Side-chain recognition between a minibinder and a transglycosylase SLT domain protein

The target is a transglycosylase SLT domain-containing protein from Nonomuraea: MNSKRTLHSTIVTLAALTAALGGMEVAATAETEGADDAPMVVRTWRTSAEPRVPAHRPRSTSKRFALDQVVRRSWGLREFHCLDNLWTRESGWNHRAVNRSSGAYGIPQALPGGKMRGAGKDWRHNPRTQIRWGLSYIKGRYGKPCGAWGHFRSHNWY

The starting minibinder is: SDEPDVMIIPVGNKIFMHVFWPDGSILEIVIEVNEKGEALEVTAQLLNLKTGEFKEIDDDSPDVKVEVTQTKDGDDVITRVRVRR

Modelled complex:
């Protein structure tokens, strides 16, 4: 059995000499290193004694908004993978998907679709409203997306 | 684009950073911090949405290298995360 190692690397540098980098509001900065390196993602942010991290609203597809919402519910990437499996099967993430036989509607295939009105009046056309509703439904009935996905695999519905 | 997208979300005492590649890969880095913002634990997980492969990332992982460093500036903590595939 492989022992898991957490990634932990802390290097104390002379942050006072780099105070110009962080002398402003908390914001993540995007940068890339050297032209001869393989693509590298670098993000830098400042956290005060009272933590303040960037309020980043992703430029989102429905999936990225859903991941944001999953994380804000304290769910991790494994739960998001289960959610993606589920809603790919239900709707292909099409916020206008309709099951013509049942009338189930939208990304989560709400039945009837109008139940999503509780999450917003724009439920018919706004994928973010549908996602918020669907995640609340999953939490209430299954606890977490992997619970819902497990049910779906066993029953072909959730 | 050839640049991956990045999303950073603070939740409680954890900071989630996600990196999205065009091949369907998503890296999640989770940094648990104390009340001063200092890292207590760093974990990382990689998911490929196209294959369904899910795995934990450590220092020896061949798929991606993750480095998290922190420096102090007065009462503030400056965090830098470097990700290379």
């Amino acid at each position: 059995m492989n022992s898991k190692r957490t990634l932990h690397s802390t290097i104390v540098t002379l942050a006072a000499l780099t105070a110009a980098l962080g002398g402003m509001e908390v914001a993540a900065t995007a940068e890339t290193e050297g032209a001869d390196d393989a693509p590298m993602v670098v993000r830098t942010w400042r956290t005060s004694a009272e933590p303040r991290v960037p309020a980043h609203r992703p430029r989102s597809t429905s999936k990225r908004f859903a991941l944001d919402q999953v994380v804000r519910r304290s769910w991790g990437l494994r739960e998001f993978h289960c959610l993606d499996n589920l809603w790919t099967r239900e709707s292909g993430w099409n916020h206008r998907a309709v099951n013509r036989s049942s009338g189930a509607y939208g990304i989560p295939q709400a039945l009837p679709g109008g139940k999503m009105r509780g999450a917003g009046k724009d439920w018919r056309h706004n994928p973010r409203t549908q996602i918020r509703w669907g995640l609340s439904y999953i939490k209430g009935r299954y606890g977490k997306p992997c619970g819902a996905w497990g049910h779906f695999r066993s029953h072909n519905w959730y | 684009s050839d640049e991956p997208d990045v999303m950073i979300i603070p939740v409680g005492n954890k900071i989630f950073m996600h990196v999205f590649w065009p091949d369907g890969s998503i890296l999640e880095i989770v940094i648990e911090v104390n009340e001063k913002g200092e890292a207590l634990e760093v974990t990382a997980q990689l998911l490929n949405l196209k294959t369904g492969e899910f795995k934990e990332i450590d220092d020896d992982s061949p798929d991606v290298k993750v480095e998290v460093t922190q420096t102090k500036d007065g009462d503030d903590v400056i965090t830098r995360v470097r990700v290379r595939r």

All structures and effects on binding described here are computed predictions, not measurements.

Mutating the binder's Phe54 to Gly and Glu56 to Tyr is predicted to be unfavorable for binding. Phe54 rests against the target's Leu77 and Arg78, and glycine gives up that packing. Tyr56 finds the target's Ser3 and Lys4, where glutamate had no lasting partner, but this probably cannot replace a ring seated against a helix.

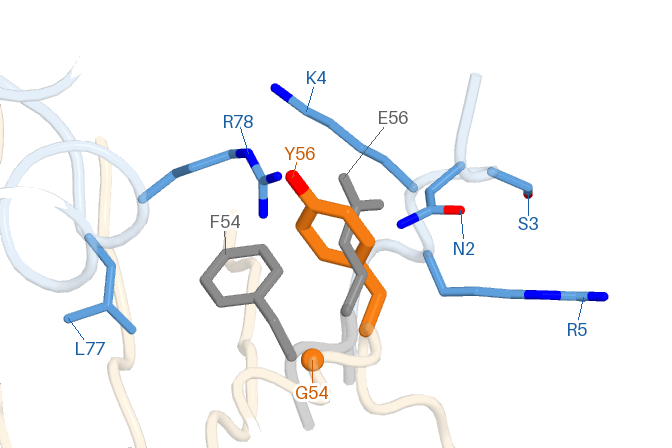
Phe54 to Gly and Glu56 to Tyr, with old side chains in gray, new ones in orange, and target residues, including Ser3, Lys4, Leu77 and Arg78, in blue. In every panel, a dashed line is a polar contact in that particular model; only those that persist from model to model count as bonds in the text.

If Met7 to Tyr with Gly52 to Asp is tested, it should come out behind the parent sequence. Tyr7 keeps the target's Leu67 but trades Asp68 for Arg64, while Asp52 hydrogen-bonds to the target's His81. The binder shifts, and its Ile9 and Val11 lose the target's Arg72 and Val71, respectively, suggesting a poorer fit along that helix.

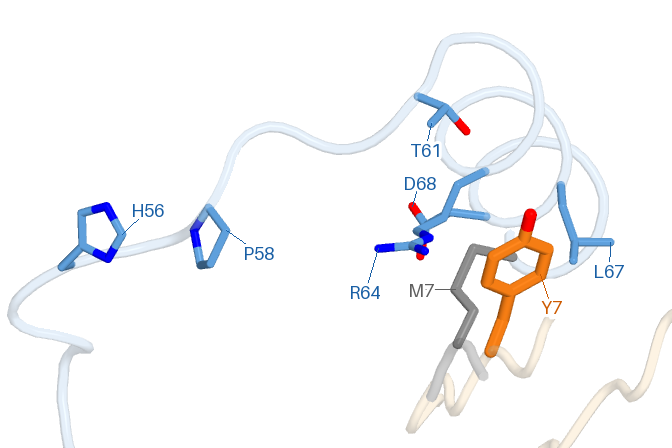
Met7 to Tyr, with target Arg64, Leu67 and Asp68.

Following Glu28 to Pro and Gly52 to Arg, the binder is predicted to bind far more weakly. The parent's Glu28 lies against the target's Leu77 and hydrogen-bonds to its backbone. Proline cannot make that bond and tends to disrupt strands, while arginine adds bulk near the target's His81. Either could be responsible, since the variant has no reliable placement on the target.

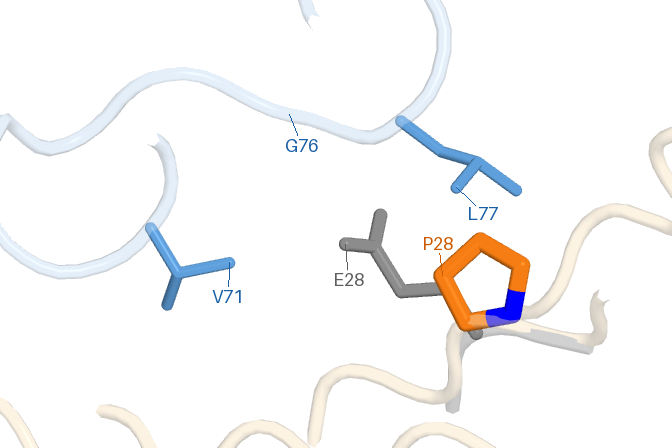
Glu28 to Pro, with the variant laid onto the earlier pose beside target Val71, Gly76 and Leu77.

Carrying Phe54 to Tyr and Val81 to Gly, the binder is expected to attach about as firmly as before. Tyrosine preserves the ring's packing on the target's Leu77 and Arg78. Gly81 loses contact with the target's Trp45 but still pairs with Arg43 through the backbone, which may matter more at this strand position. The starting design remains the parent sequence.

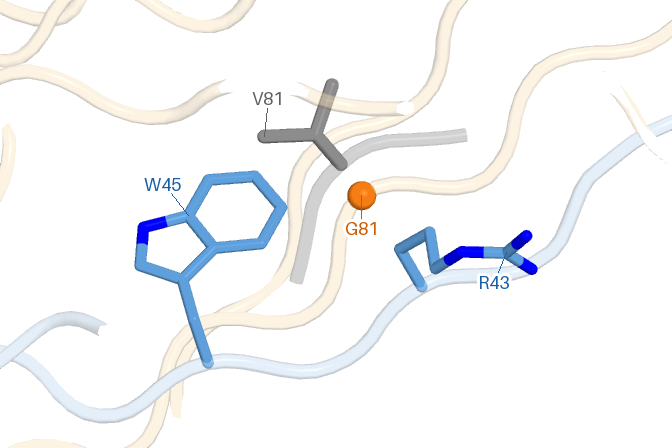
Val81 to Gly, with target Arg43 and Trp45.

The variant with Val11 to Ile and Arg80 to His is computed to bind about as strongly as the parent sequence. Ile11 extends its packing from the target's Val71 to Arg72. His80 exchanges salt bridges with the target's Glu31 and Glu33, and packing on Val42, for a hydrogen bond to Thr44. Those bridges may contribute little, or the gains may offset them.

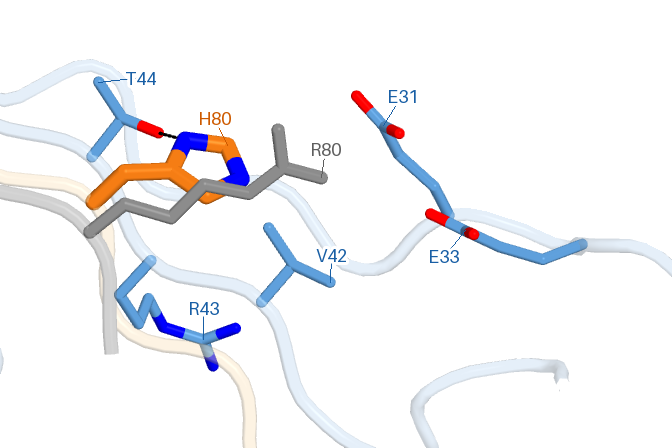
Arg80 to His, with target Glu31, Glu33, Val42 and Thr44.

Think of His18 to Tyr with Asp76 to Glu as a predicted upgrade to binding. His18 touches only the target's Leu67, whereas the larger tyrosine also covers Val71 and Leu77, a nonpolar patch suited to an aromatic ring. Glu76 leaves the target's Ser48 but keeps the salt bridge to Arg46 and reaches Arg52. Either mutation could supply the gain, and both enter the parent sequence.

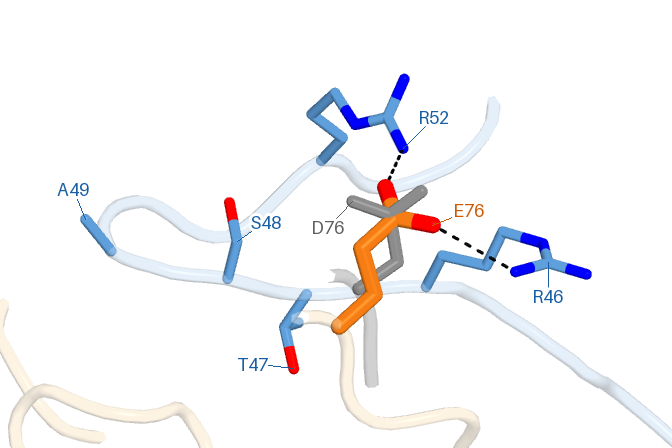
Asp76 to Glu, with target Arg46, Ser48 and Arg52.

The combination of Val6 to Glu, Met7 to Phe and Val66 to Ile is predicted to be unfavorable for binding. Glu6 forms a salt bridge with the target's Arg43, and Phe7 adds His56 to its neighbors Leu67 and Asp68. Ile66, however, loses valine's packing on the target's Leu7. That loss, or a rigid ring replacing flexible methionine, may outweigh the new contacts.

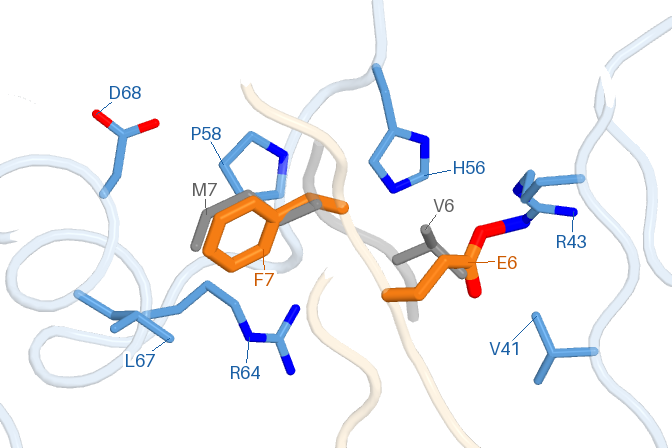
Val6 to Glu and Met7 to Phe, with target Arg43, His56, Leu67 and Asp68.

If Phe16 to Tyr with Arg80 to Lys is tested, it should come out about level with the parent sequence. Both mutations conserve their contacts: the ring at 16 still lies on the target's Val71, and the long basic side chain at 80 still lies on Val42. Neither is kept.

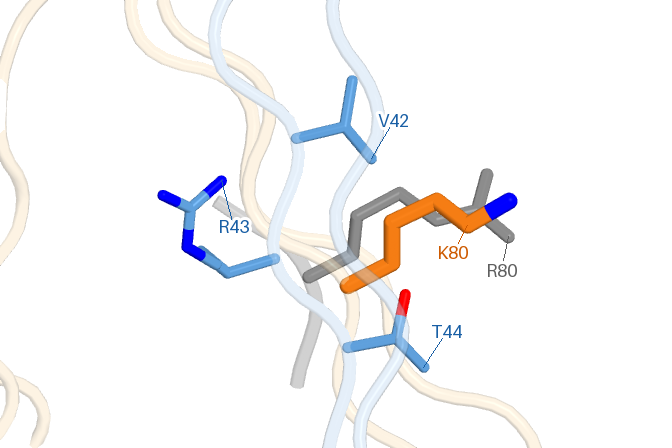
Arg80 to Lys, with target Val42, Arg43 and Thr44.

Following Tyr18 to Leu, Val68 to Lys and Val83 to Trp, predicted binding stays about the same. Leu18 retains only the target's Leu67, and Lys68 has no persistent partner. Trp83 keeps its backbone pairing with the target's Val41 and adds packing on Val41 and Arg43. The binder repositions, so gains elsewhere may mask the cost of removing Tyr18. The parent sequence stands.

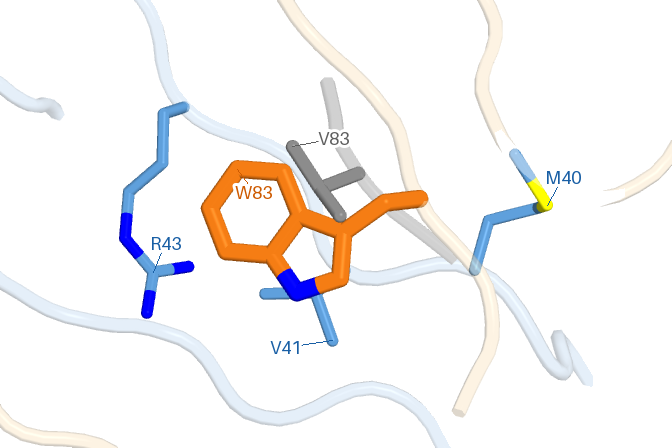
Val83 to Trp, with the old binder laid onto the new pose beside target Met40, Val41 and Arg43.

Carrying Lys36 to Asn, Glu76 to Gly and Thr79 to Asp, the binder should attach with roughly equal firmness. Position 36 stays at the fringe of the interface. Gly76 gives up the salt bridges to the target's Arg46 and Arg52, while Asp79 adds hydrogen bonds to Trp45 and Thr47. These changes may cancel, and none is carried forward.

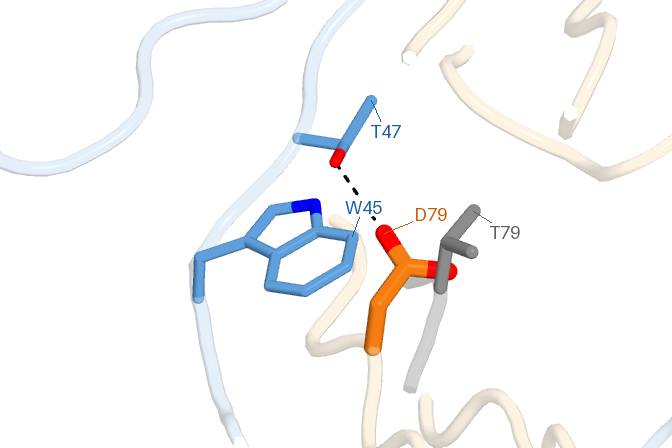
Thr79 to Asp, with target Trp45 and Thr47.

The variant with Met7 to Phe and Glu76 to His is computed to bind less strongly than the parent sequence. Phe7 keeps the target's Leu67 and Asp68 and adds His56 and Pro58. His76 still touches the target's Arg46 but forms no salt bridge. Since glycine at 76 was tolerated in another combination, suspicion falls partly on Phe7, despite its wider contact.

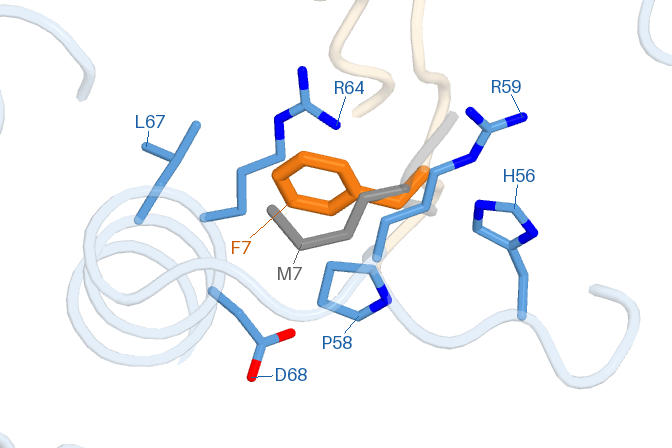
Met7 to Phe, with target His56, Pro58, Leu67 and Asp68.

Think of Met7 to His with Val77 to Thr as a large predicted downgrade to binding. His7 leaves the target's Leu67 and Asp68 and touches only Arg64. Thr77 stays paired with the target's Thr47 and picks up Leu17 and the backbone of Thr18. A polar ring in place of methionine is a plausible cause, though the threonine cannot be ruled out.

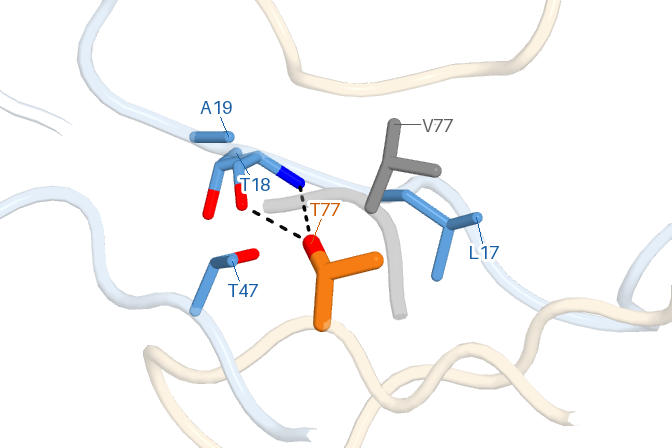
Val77 to Thr, with target Leu17, Thr18 and Thr47.

Together, Phe16 to Leu, Ile57 to Leu and Asp58 to Glu are predicted to be strongly unfavorable for binding. Leu16 only grazes the target's Val71, which phenylalanine covers. In a binder loop, Glu58 loses aspartate's packing on the target's Thr6, and position 57 remains marginal. Because tyrosine was tolerated at 16, the missing ring is a reasonable, though unproven, explanation.

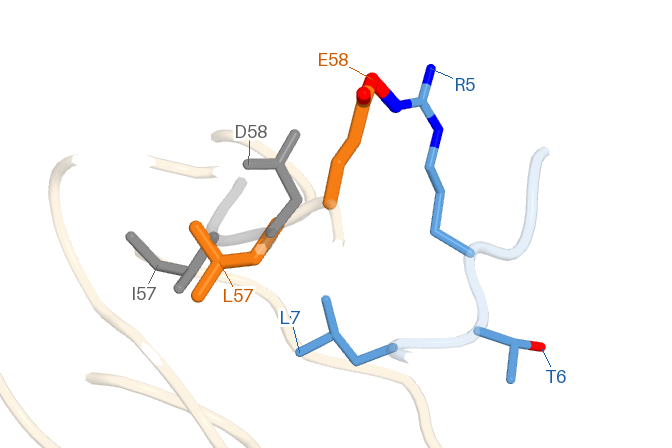
Ile57 to Leu and Asp58 to Glu, with target Arg5, Thr6 and Leu7.

If Ile78 to Gln with Val81 to Ile is tested, it should come out about even with the parent sequence. Gln78 hydrogen-bonds to the target's Arg46 and reaches Glu25 and Thr44, but the binder's Asp73 loses its salt bridge to that arginine, perhaps an even exchange. Ile81 reproduces valine's contacts with the target's Arg43 and Trp45. The parent sequence is unchanged.

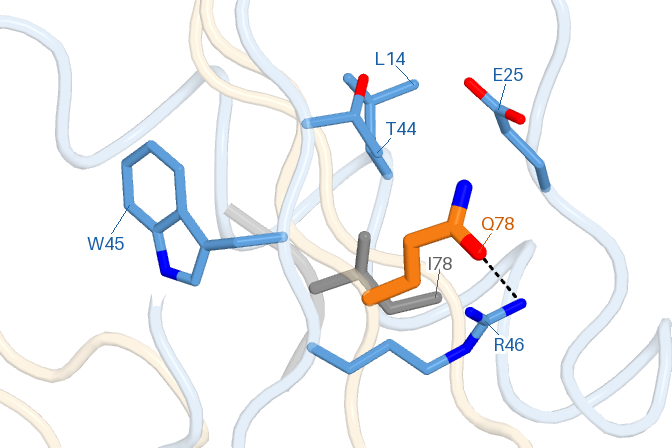
Ile78 to Gln, with target Glu25, Thr44 and Arg46.

Following Glu3 to Arg, Glu28 to Asp and Ile57 to Val, the binder is expected to bind more weakly. Arg3 puts a positive charge where glutamate pairs with the target's Arg43, and the contact disappears. Asp28 still touches the target's Leu77 but seems too short to hydrogen-bond to its backbone. Position 57 stays peripheral, so the lost polar interactions are the likelier cause.

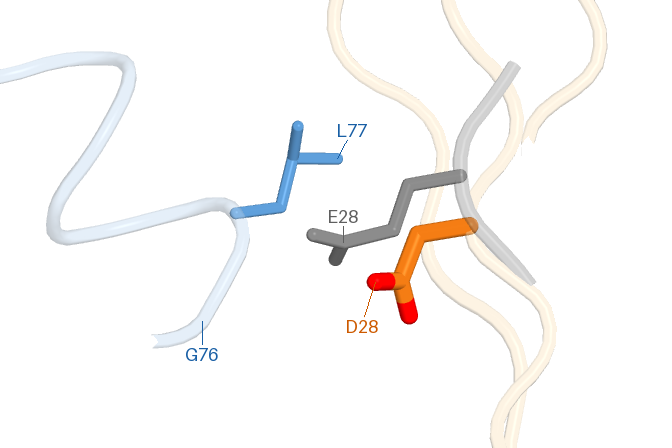
Glu28 to Asp, with target Gly76 and Leu77.

Carrying Pro10 to Arg and Gln45 to Ser, the binder is predicted to attach more firmly. Pro10 packs on the target's Val53, whereas arginine reaches the backbone of Thr47 with a hydrogen bond. Removing proline may also relax the binder's first strand. Position 45 hardly meets the target in either form, so Arg10 is the likelier contributor. Both mutations join the parent sequence.

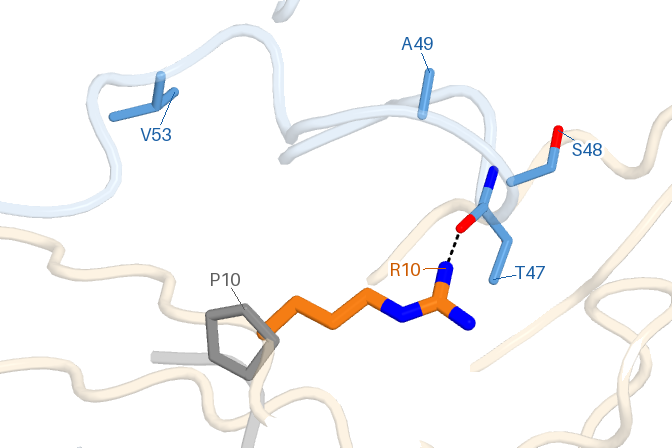
Pro10 to Arg, with target Thr47 and Val53.

The variant with Asp73 to Ile, Arg80 to Met and Arg85 to Lys is computed to bind about as strongly as the parent sequence. Ile73 exchanges a salt bridge with the target's Arg46 for packing on Leu14. Met80 keeps the target's Val42 but loses Glu31, again suggesting that charge at 80 is dispensable. The terminal residue 85 remains barely engaged, and nothing is retained.

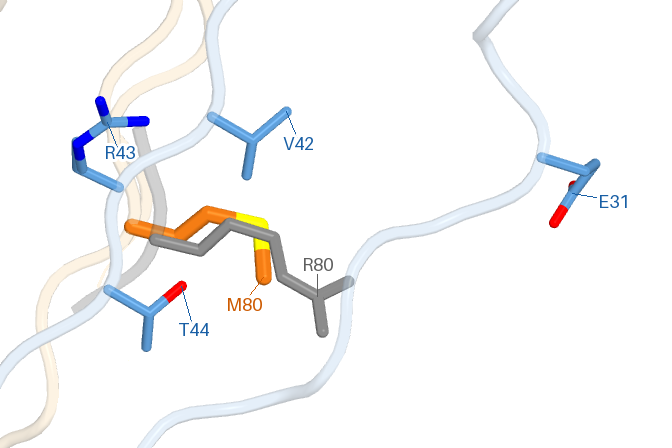
Arg80 to Met, with target Glu31 and Val42.

Think of Asp5 to Glu, Glu76 to Asp and Thr79 to Tyr as a predicted upgrade to binding. Glu5 keeps the salt bridge to the target's Arg64 and reaches Arg57. The restored Asp76 holds the target's Arg46 and hydrogen-bonds to Ser48. Tyr79 preserves backbone pairing with the target's Trp45 and packs on Trp45 and Thr47, giving up threonine's hydrogen bond. Met7 loses the target's Leu67, and Arg10 moves from Thr47 to a salt bridge with Glu50. The gain cannot be assigned to any one mutation, and all three are kept.

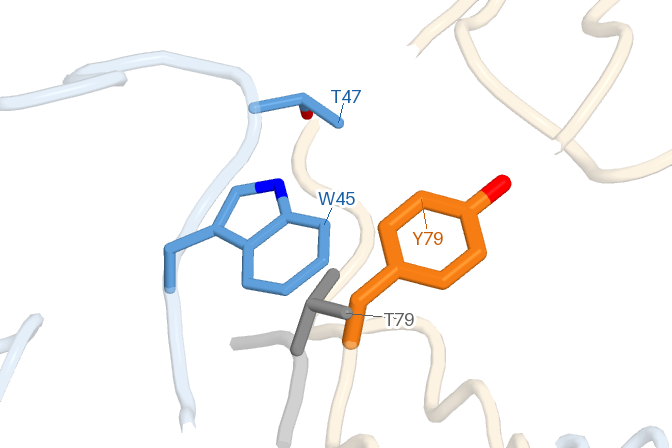
Thr79 to Tyr, with target Trp45 and Thr47.

This variant is the best overall, with a confidently modeled interface and far better predicted binding than the start. It differs from the starting design by Glu5, Arg10, Tyr18, Ser45 and Tyr79: SDEPEVMIIRVGNKIFMYVFWPDGSILEIVIEVNEKGEALEVTASLLNLKTGEFKEIDDDSPDVKVEVTQTKDGDDVIYRVRVRR

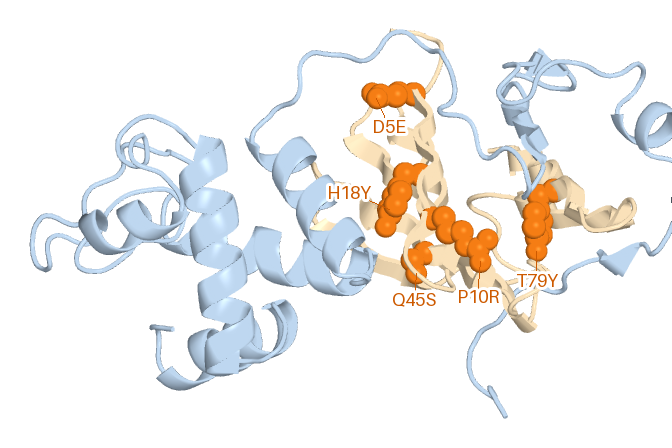
The final complex, with the target in pale blue, the binder in pale orange and side chains that differ from the start as orange spheres.

The predictions favor a binder whose residues 77 to 83 pair through the backbone with the target's Val41 to Thr47. Side chains along this strand are fairly forgiving, especially at 80 and 81. The best design covers the target's Trp45 with Ile8, Ile15, Ile31, Tyr79 and Val81, and holds the target's Leu7 with Val42 and Val66.

Against the target's helices, the predictions favor rings at binder positions 16 and 54, facing Val71 and Leu77 respectively, with either phenylalanine or tyrosine accepted. Tyr18 suits the target's Leu67 and Val71, although it may be replaceable. The favored polar side chains are Glu28 for the backbone of the target's Leu77, acids at 5 and 76 for Arg64 and Arg46, and Arg10 for Glu50.

The changes to avoid are a ring in place of Met7, proline or aspartate at 28, leucine at 16, glycine at 54, and a positive charge at 3 near the target's Arg43. Each appears only in variants predicted to bind more weakly, though always alongside other mutations.